# An antibody Fv against a Pseudomonas DUF2513 protein

The target was a DUF2513 domain-containing protein from Pseudomonas, and the sequence used may represent just one domain of it. The site spanned a helix near its N-terminus, a second helical stretch farther along the chain, and the adjoining loops.

Target sequence: MVRDKNFAKSILQFVEMHDQSRGVNTDMAKLALINYPAMGDSFNYHLDLLVGGGYLRREFTADHAQSFLLLTWTGHDLLETL

Starting Fv: VH: QVQLQQSDAELVKPGASVKISCKASGYTLTYNAIHWAKQKPEQGLEWIGYIELHNGKTKYNEKFKGKATLTADKSSSTAYMQLNSLTSEDSAVYFCKRNLGDHWGQGTTLTVSS VL: DIQMTQSPASLSVSVGETVTITCRASENIDRELAWYQQKQGKSPQLLVYAASNLADGVPSRFSGSGSGTQYSLKINSLQSEDFGSYYCQHYHKWPLTFGGGTRLEIK

Predicted complex (target, then binder):
Amino acid sequence: MVRDKNFAKSILQFVEMHDQSRGVNTDMAKLALINYPAMGDSFNYHLDLLVGGGYLRREFTADHAQSFLLLTWTGHDLLETL
Amino acid sequence: QVQLQQSDAELVKPGASVKISCKASGYTLTYNAIHWAKQKPEQGLEWIGYIELHNGKTKYNEKFKGKATLTADKSSSTAYMQLNSLTSEDSAVYFCKRNLGDHWGQGTTLTVSS
Amino acid sequence: DIQMTQSPASLSVSVGETVTITCRASENIDRELAWYQQKQGKSPQLLVYAASNLADGVPSRFSGSGSGTQYSLKINSLQSEDFGSYYCQHYHKWPLTFGGGTRLEIK
């Protein structure tokens, strides 16, 4: 997997645009951002990088069946530079 | 927020070609793709293919290769589908949609009649 | 290609009844399945994604379930606005395919 800054930007843009009090559902974000099924792996890879870098926070439900994405302060700053 | 506006209904003769448009508005995403689907009243939905607006990259369902040609104009955020060598079997409603999500265009009815 | 076998093809039911629509994939699709509702003369609308997640604004009387090759859409206490057509679609791999559809009609 190779980091794609444009795809990372699209993930950040989507989360900012659709942010609600609980964040954005991760499966909905994946569905909305991938152009074809095989991009699912690329989505997961970039999501892991953005969460690991502190640009997104991922919050799981108690049963871990779903998760929600929240844009962090540094995530907003990163989006402004991309 | 995202809106897809398709061109008006078409009435055409067999053997002709038609070009249907799908204009996206409200997009802020760097990556952006438009999928196309065909619906005949009694035959359900069929996926035709997609085009990435930002780079023109396409993928087709093998069933529609040679029938459909997908193009895009990045500057106007508009995708196009050209249908060639029209027959009555091409009479259908054609939908565009963004990516794999929930935003569909209103549909374009194509009637091929002699 | 992954074939999606949807059943029943049509149903005639009354308001207040419970309906179950099924969709069988020819191979494992790992819950990468959507359900769409389409009313007469309208575009399809997403009801369920990832097999069981309700799209925003979808009433809780709708529920999706399933895994592997077997999936279901359930409509509890059916309302008059629920009549129309329903389609499953997988997004597991290329090419994308739809189920044959289910027409839900007033009895």
């Amino acid at each position: 997997m190779v980091r794609d800054k444009n795809f990372a930007k699209s993930i950040l843009q989507f989360v900012e645009m659709h942010d609600q009090s609980r964040g954005v559902n991760t499966d909905m974000a994946k569905l909305a951002l991938i152009n074809y099924p095989a991009m699912g792996d690329s989505f997961n890879y970039h999501l892991d990088l953005l969460v690991g870098g502190g640009y997104l926070r991922r919050e799981f439900t108690a049963d871990h069946a779903q998760s929600f994405l929240l844009l962090t302060w540094t995530g907003h700053d990163l989006l402004e530079t991309l | 927020q995202v809106q897809l506006q398709q061109s008006d209904a078409e009435l055409v003769k067999p053997g002709a070609s038609v070009k249907i448009s799908c204009k996206a508005s409200g997009y802020t995403l760097t990556y952006n793709a438009i999928h196309w689907a065909k619906q005949k009243p009694e035959q359900g939905l069929e996926w035709i293919g997609y085009i990435e607006l930002h780079n023109g990259k396409t993928k087709y369902n093998e069933k529609f290769k040679g029938k459909a040609t997908l193009t895009a104009d990045k500057s106007s955020s508009t995708a196009y589908m050209q249908l060639n060598s029209l027959t009555s079997e091409d009479s259908a409603v054609y939908f565009c949609k963004r990516n794999l999500g929930d935003h569909w265009g209103q549909g374009t009815t194509l009637t091929v009649s002699s | 290609d992954i074939q999606m076998t949807q059943s029943p093809a049509s149903l005639s039911v009354s308001v207040g009844e419970t309906v179950t629509i099924t969709c069988r994939a020819s191979e494992n699709i790992d819950r990468e399945l959507a359900w769409y509702q389409q009313k007469q003369g309208k575009s399809p609308q997403l009801l369920v994604y990832a097999a069981s997640n309700l799209a925003d604004g979808v009433p809780s009387r709708f529920s999706g379930s399933g895994s592997g090759t077997q999936y279901s859409l359930k409509i509890n206490s059916l309302q008059s606005e629920d009549f129309g057509s329903y389609y499953c679609q997988h997004y597991h791999k290329w090419p994308l395919t739809f189920g044959g559809g289910t027409r839900l009609e007033i009895k």

Residues are numbered sequentially along each chain, not by an antibody convention, and the binder's are marked VH or VL. All structures and mutational effects described here came from computation, and none was measured by experiment.

In the starting model, CDR-H1 lay against the target's N-terminal region, while CDR-H3 met target Leu31, Ala32, Ile34 and Tyr36. VH Ala33, His35 and Glu52 gathered around target Asn35, and VL covered target Asn25, Asp27, Met28, Leu31 and Pro37. Each mutant was made from, and compared with, the best design so far, called the reference.

## The VL edge around CDR-L2

The VL A55K mutant was predicted to bind the target more avidly than the starting Fv. Alanine at this CDR-L2 position had no stable contact with the target, and the lysine only grazed target Met28. Elsewhere, VH Leu100 gained a main-chain hydrogen bond with target Leu31, VH Asn99 settled against target Ile34, and VL Trp94 met target Pro37, while the VH Thr30 backbone lost its bond to target Ser10. The benefit may therefore have been indirect. This mutant became the reference.

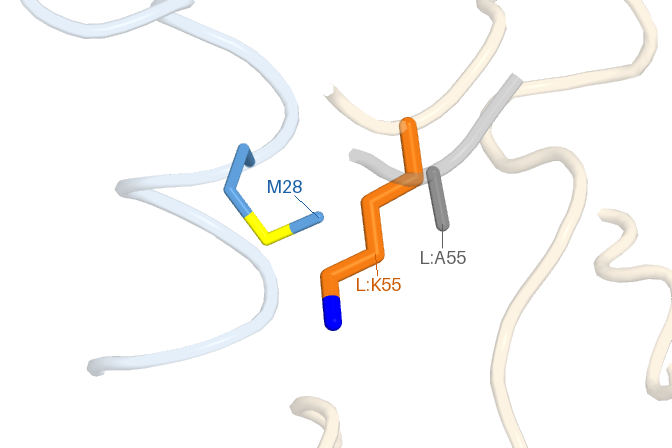
VL A55K is shown beside target Met28, with the old side chain in gray, the new one in orange and the target in blue. In every panel, a dashed line is a polar contact in that particular model; the text counts only contacts that most of the models share.

In silico, VH K57N/VL Y49F greatly raised affinity for the target. VH position 57, in CDR-H2, made no lasting contact as either residue. At VL framework position 49, phenylalanine gave up the tyrosine's hydrogen bond to target Asn25, kept the packing against Asn25, Asp27 and Met28, and also reached Leu31, as the tyrosine had in the starting model. A partly buried hydroxyl can cost more in lost solvation than its hydrogen bond repays, which may have applied here, but neither mutation was tested alone. Both were carried into the new reference.

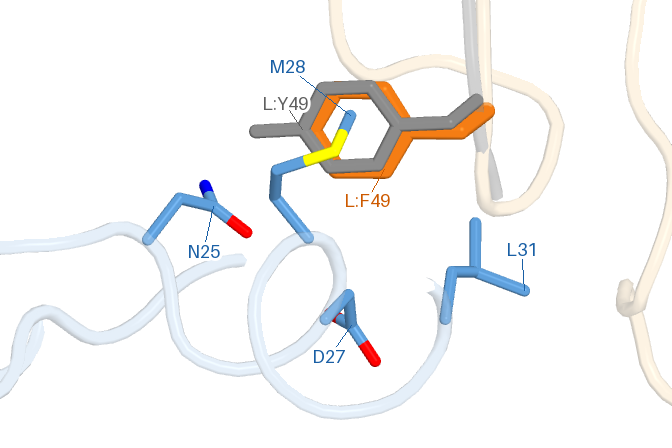
VL Y49F is shown with target Asn25, Asp27, Met28 and Leu31.

## The hydrophobic center and its flanks

Introducing VH L100V into the binder sharply decreased its predicted affinity. This CDR-H3 leucine had spanned target Leu31, Ile34, Tyr36 and Pro37, with its backbone bonded to that of Leu31. Valine kept only the packing on Leu31, and the neighboring VH Asn99 and Gly101 lost their hydrogen bonds to the target backbone. The shorter, beta-branched side chain probably could neither fill the patch nor hold the loop in place. The reference kept its leucine.

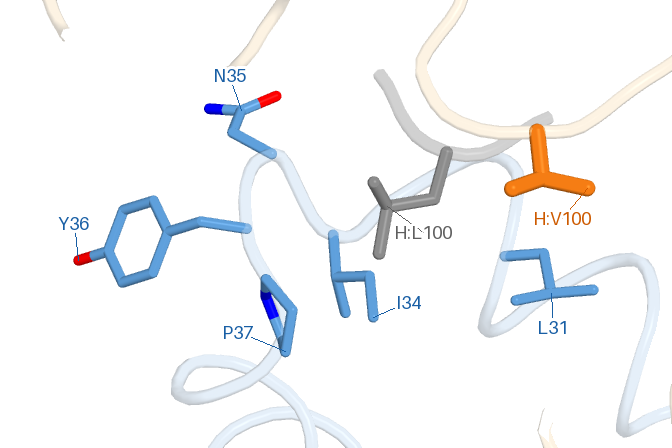
VH L100V is shown with target Leu31, Ile34, Asn35, Tyr36 and Pro37.

After VH Y31F/L100F, modelled binding was much reduced, and the pair was dropped. In CDR-H1, Phe31 still lay against target Asp4, Asn6 and Phe7, but it had no hydroxyl to bond with Asp4 and no longer met Met39. VH Phe100 retained target Leu31 and Ile34 while losing Tyr36, Pro37 and the main-chain bond to Leu31. A rigid ring may have fitted that patch less well than leucine, although either mutation could have caused the decline.

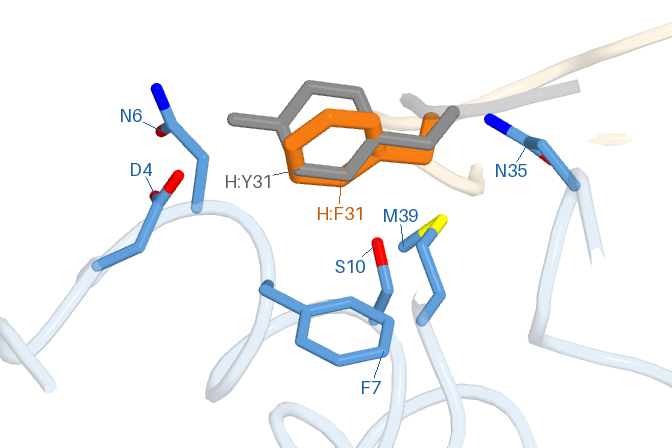
VH Y31F is shown with target Asp4, Asn6, Phe7, Ser10, Asn35 and Met39.

VL H92M made for a worse predicted binder and was not kept. Histidine and methionine at this CDR-L3 position both merely brushed target Pro37. The one contact lost was a distant one, between VH Leu29 and target Ser10, so the contacts offered no clear explanation.

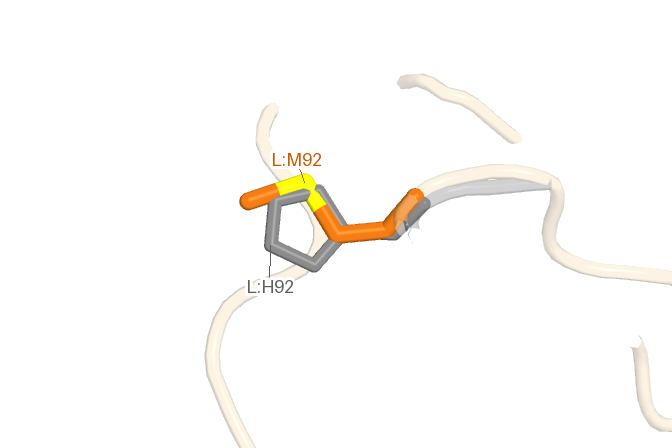
VL H92M is shown with no target residue near enough to be drawn.

For the VH Y31T/Y50Q variant, the computed interface bound far worse. VH Thr31 hydrogen-bonded to target Ser10 and still touched Asn6, but gave up Asp4, Phe7 and Met39. In CDR-H2, Gln50 lost the tyrosine's packing against target Tyr36 and hardly reached Asn35. The bonds from VH Glu52 to target Asn35 and from VH Leu100 to target Leu31 also disappeared. New polar contacts, including one from VH Tyr27 to target His18, apparently could not make up for the missing rings, and the reference stood.

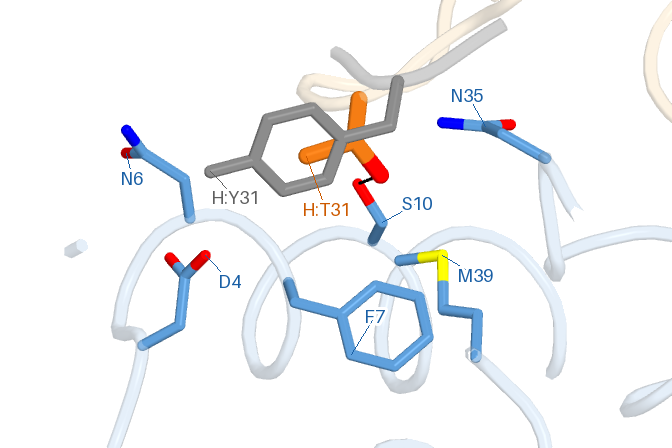
VH Y31T is shown with target Asp4, Asn6, Phe7, Ser10, Asn35 and Met39.

## Along the target from Asp27 to Asn35

The VH T28H/N99H mutant was expected to bind much less avidly than the reference. In CDR-H1, His28 lost the threonine's glancing contacts with target Gln13 and Met17. In CDR-H3, Asn99 had bonded to the backbone of target Ala32, whereas His99 bonded to the backbones of Leu31, Ala32, Ile34 and Asn35 and packed more widely. Meanwhile, VH Leu29 came away from target Ser10 and Leu33, and VH Tyr31 stopped packing against target Asp4. The richer local network may have come at the expense of CDR-H1, though the two mutations were not separated. Neither was retained.

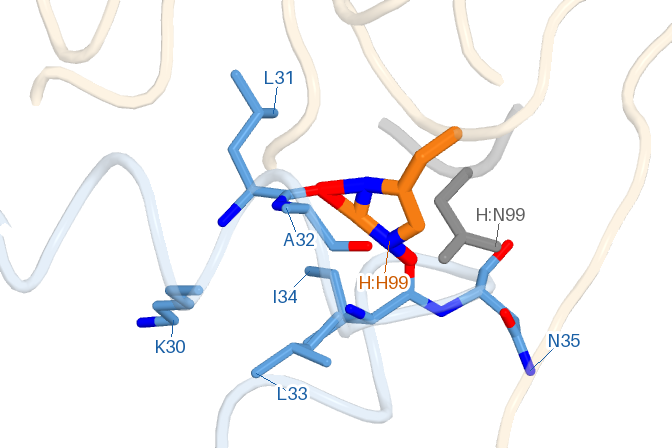
VH N99H is shown with the target segment from Lys30 to Asn35.

In silico, VH A33T lowered affinity steeply, so the alanine stayed. This CDR-H1 residue had rested against target Asn35, and threonine preserved that contact while adding a hydrogen bond. However, VH His35 lost its bond to the backbone of the same asparagine, and VH Tyr31 lost target Met39 as the loop's contacts shifted toward Gln13 and Phe14. The space beside target Asn35 seemed too tight to accept a branched side chain without rearrangement.

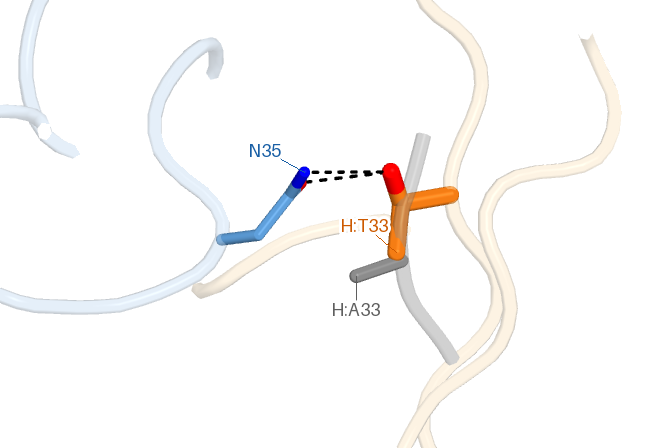
VH A33T is shown beside target Asn35.

Introducing VL A50P greatly decreased the predicted affinity. Both residues at this CDR-L2 position packed against target Asp27. With proline, the adjacent VL Phe49 lost target Asn25 and VH Glu52 lost its bond to target Asn35, although new contacts formed with target Met28 and Ile34. Proline's constrained backbone may have altered how the Fv sat on the site, and it was not adopted.

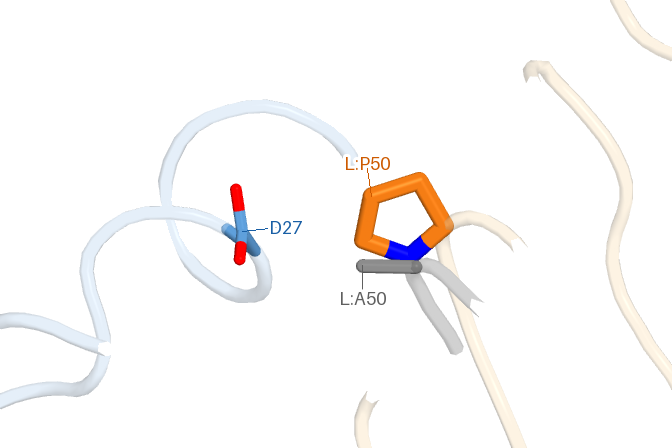
VL A50P is shown beside target Asp27.

## CDR-H3 and its neighbors at target Leu31 and Ala32

After VH T30R/G101R, predicted binding fell sharply, leaving the reference unchanged. VH Thr30 had only skimmed target Asn6 and Ser10, whereas VH Gly101, in CDR-H3, had shared a main-chain hydrogen bond with target Leu31. The mutant could not be placed reliably on the target, so nothing could be said about the contacts of either arginine.

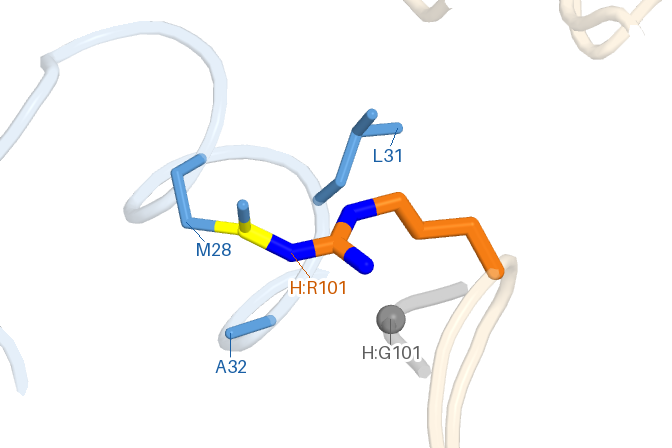
VH G101R from the double mutant is shown with target Met28, Leu31 and Ala32.

VH G101R on its own made for a far worse binder in the calculations and was discarded. Again no trustworthy binding mode emerged, so this mutation was enough for a large loss without VH T30R. Glycine probably let the loop approach closely enough to bond with the backbone of target Leu31, in a geometry that left no room for a long, charged side chain.

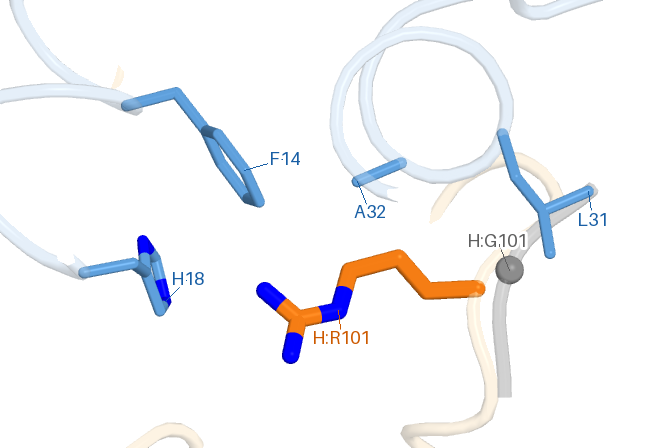
VH G101R alone is shown with target Phe14, His18, Leu31 and Ala32.

For the VL Y91A variant, the interface was predicted to bind far worse. The CDR-L3 tyrosine had leaned on target Leu31, as VH Leu100 and VL Phe49 also did. With alanine, the arrangement of the complex was too uncertain to interpret. Removing the ring plausibly opened one wall of the hydrophobic enclosure around that leucine, and the reference retained the tyrosine.

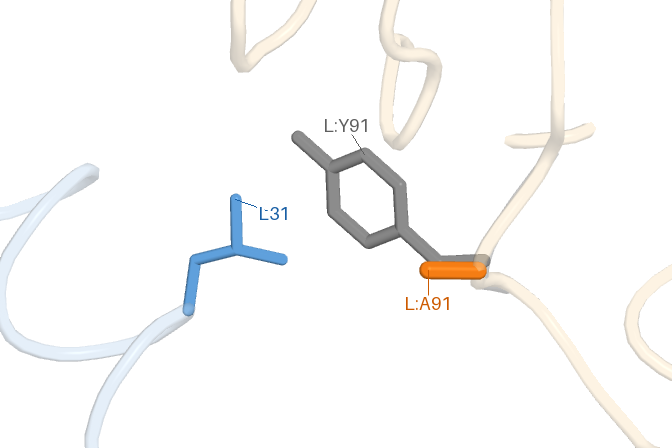
VL Y91A is shown beside target Leu31.

The VH R98S mutant was computed to bind far less avidly than the reference and was set aside. Arginine at the base of CDR-H3 had donated a hydrogen bond to the backbone of target Ala32, while serine made no persistent contact. CDR-H1 also lost packing against target Asp4, Ser10 and Met39. This suggested that the long side chain both reached the target and helped support the neighboring loop.

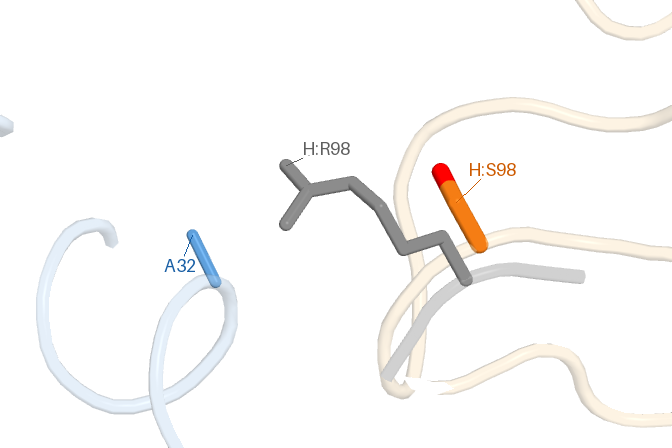
VH R98S is shown beside target Ala32.

In silico, VH T28E/L100V lowered affinity by a wide margin, and neither mutation went forward. VH Glu28 made only faint contact with target Met17 and His18, much as threonine had with Gln13 and Met17. VH Val100 again held only target Leu31, without the main-chain bond, and CDR-H1 lost packing against target Asp4, Ser10 and Leu33. Because valine alone had already caused a large drop, it was the likelier cause here.

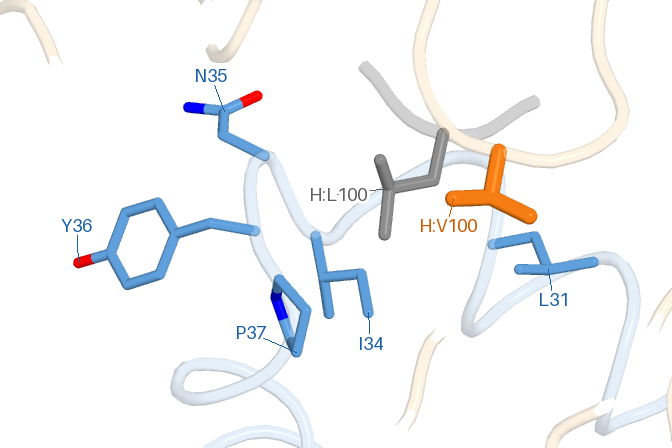
VH L100V from the double mutant is shown with target Leu31, Ile34, Asn35, Tyr36 and Pro37.

## The VL rim, from target Asn25 to Pro37

Introducing VL F49Y/K55A strongly decreased the expected affinity. These reversions restored the starting VL while leaving VH Asn57 in place. VL Tyr49 regained its hydrogen bond to target Asn25 and packed against the same residues as phenylalanine, Leu31 included, while neither residue at VL position 55 held a stable contact. The contacts thus did little to explain the loss. The comparison did show that the VL pair mattered beyond any effect of VH K57N, and VL Phe49 and Lys55 remained in the reference.

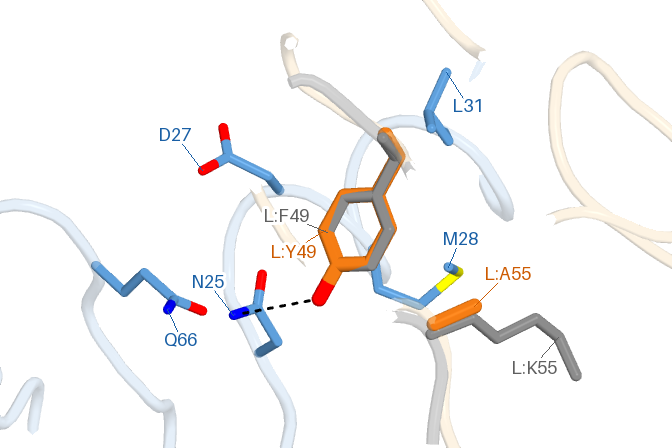
VL F49Y/K55A is shown with target Asn25, Asp27, Met28, Leu31 and Gln66.

After VH T58S/VL W94L, predicted binding improved. VH position 58, in CDR-H2, had no consistent contact with the target before or after. In CDR-L3, Trp94 had only grazed target Pro37 in the reference, whereas Leu94 packed against it. The smaller aliphatic side chain may have fitted the proline ring more comfortably, though an indirect contribution from the serine could not be excluded. Both mutations were kept.

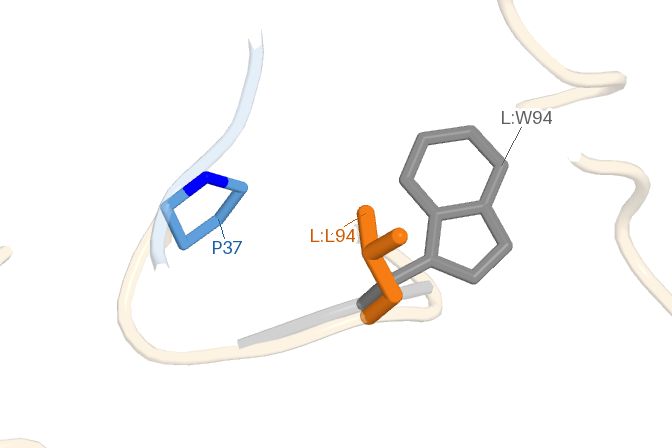
VL W94L is shown beside target Pro37.

## The interface as a whole

The best design combined VH K57N/T58S with VL Y49F/A55K/W94L. It was predicted to bind far better than the starting Fv, and its interface was modelled with confidence.

Final Fv: VH: QVQLQQSDAELVKPGASVKISCKASGYTLTYNAIHWAKQKPEQGLEWIGYIELHNGNSKYNEKFKGKATLTADKSSSTAYMQLNSLTSEDSAVYFCKRNLGDHWGQGTTLTVSS VL: DIQMTQSPASLSVSVGETVTITCRASENIDRELAWYQQKQGKSPQLLVFAASNLKDGVPSRFSGSGSGTQYSLKINSLQSEDFGSYYCQHYHKLPLTFGGGTRLEIK

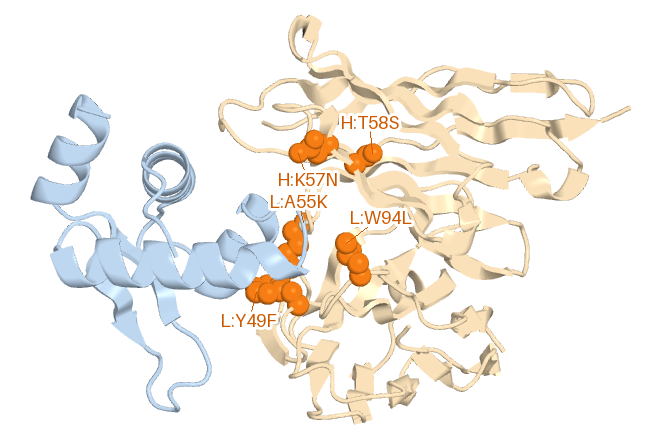
The final complex is shown with the target in pale blue, the binder in pale orange and the side chains that differ from the start as orange spheres.

The predictions favored a binder that enclosed target Leu31 in hydrophobic side chains and hydrogen-bonded to the nearby backbone. That meant leucine at VH 100 and aromatic rings at VL 49 and 91, with VH Arg98, Asn99 and Gly101 bonding to the main chain of target Leu31 and Ala32. On the VH flank, they favored Tyr31 against target Asp4, Asn6, Phe7 and Met39, and Tyr50 against target Tyr36, although both tyrosines were changed only in double mutants. Target Asn35 was best served by a small VH Ala33 beside the hydrogen-bonding VH His35 and Glu52.

The predicted gains came at the periphery, with phenylalanine at VL 49, lysine at VL 55 and leucine at VL 94, of which only the lysine was tested alone. The models disfavored shortening VH Leu100, VH Arg98 or VL Tyr91, adding bulk at VH 33 or 101, and placing proline at VL 50 or methionine at VL 92. Extra hydrogen bonds did not compensate when the established packing and backbone contacts were disturbed.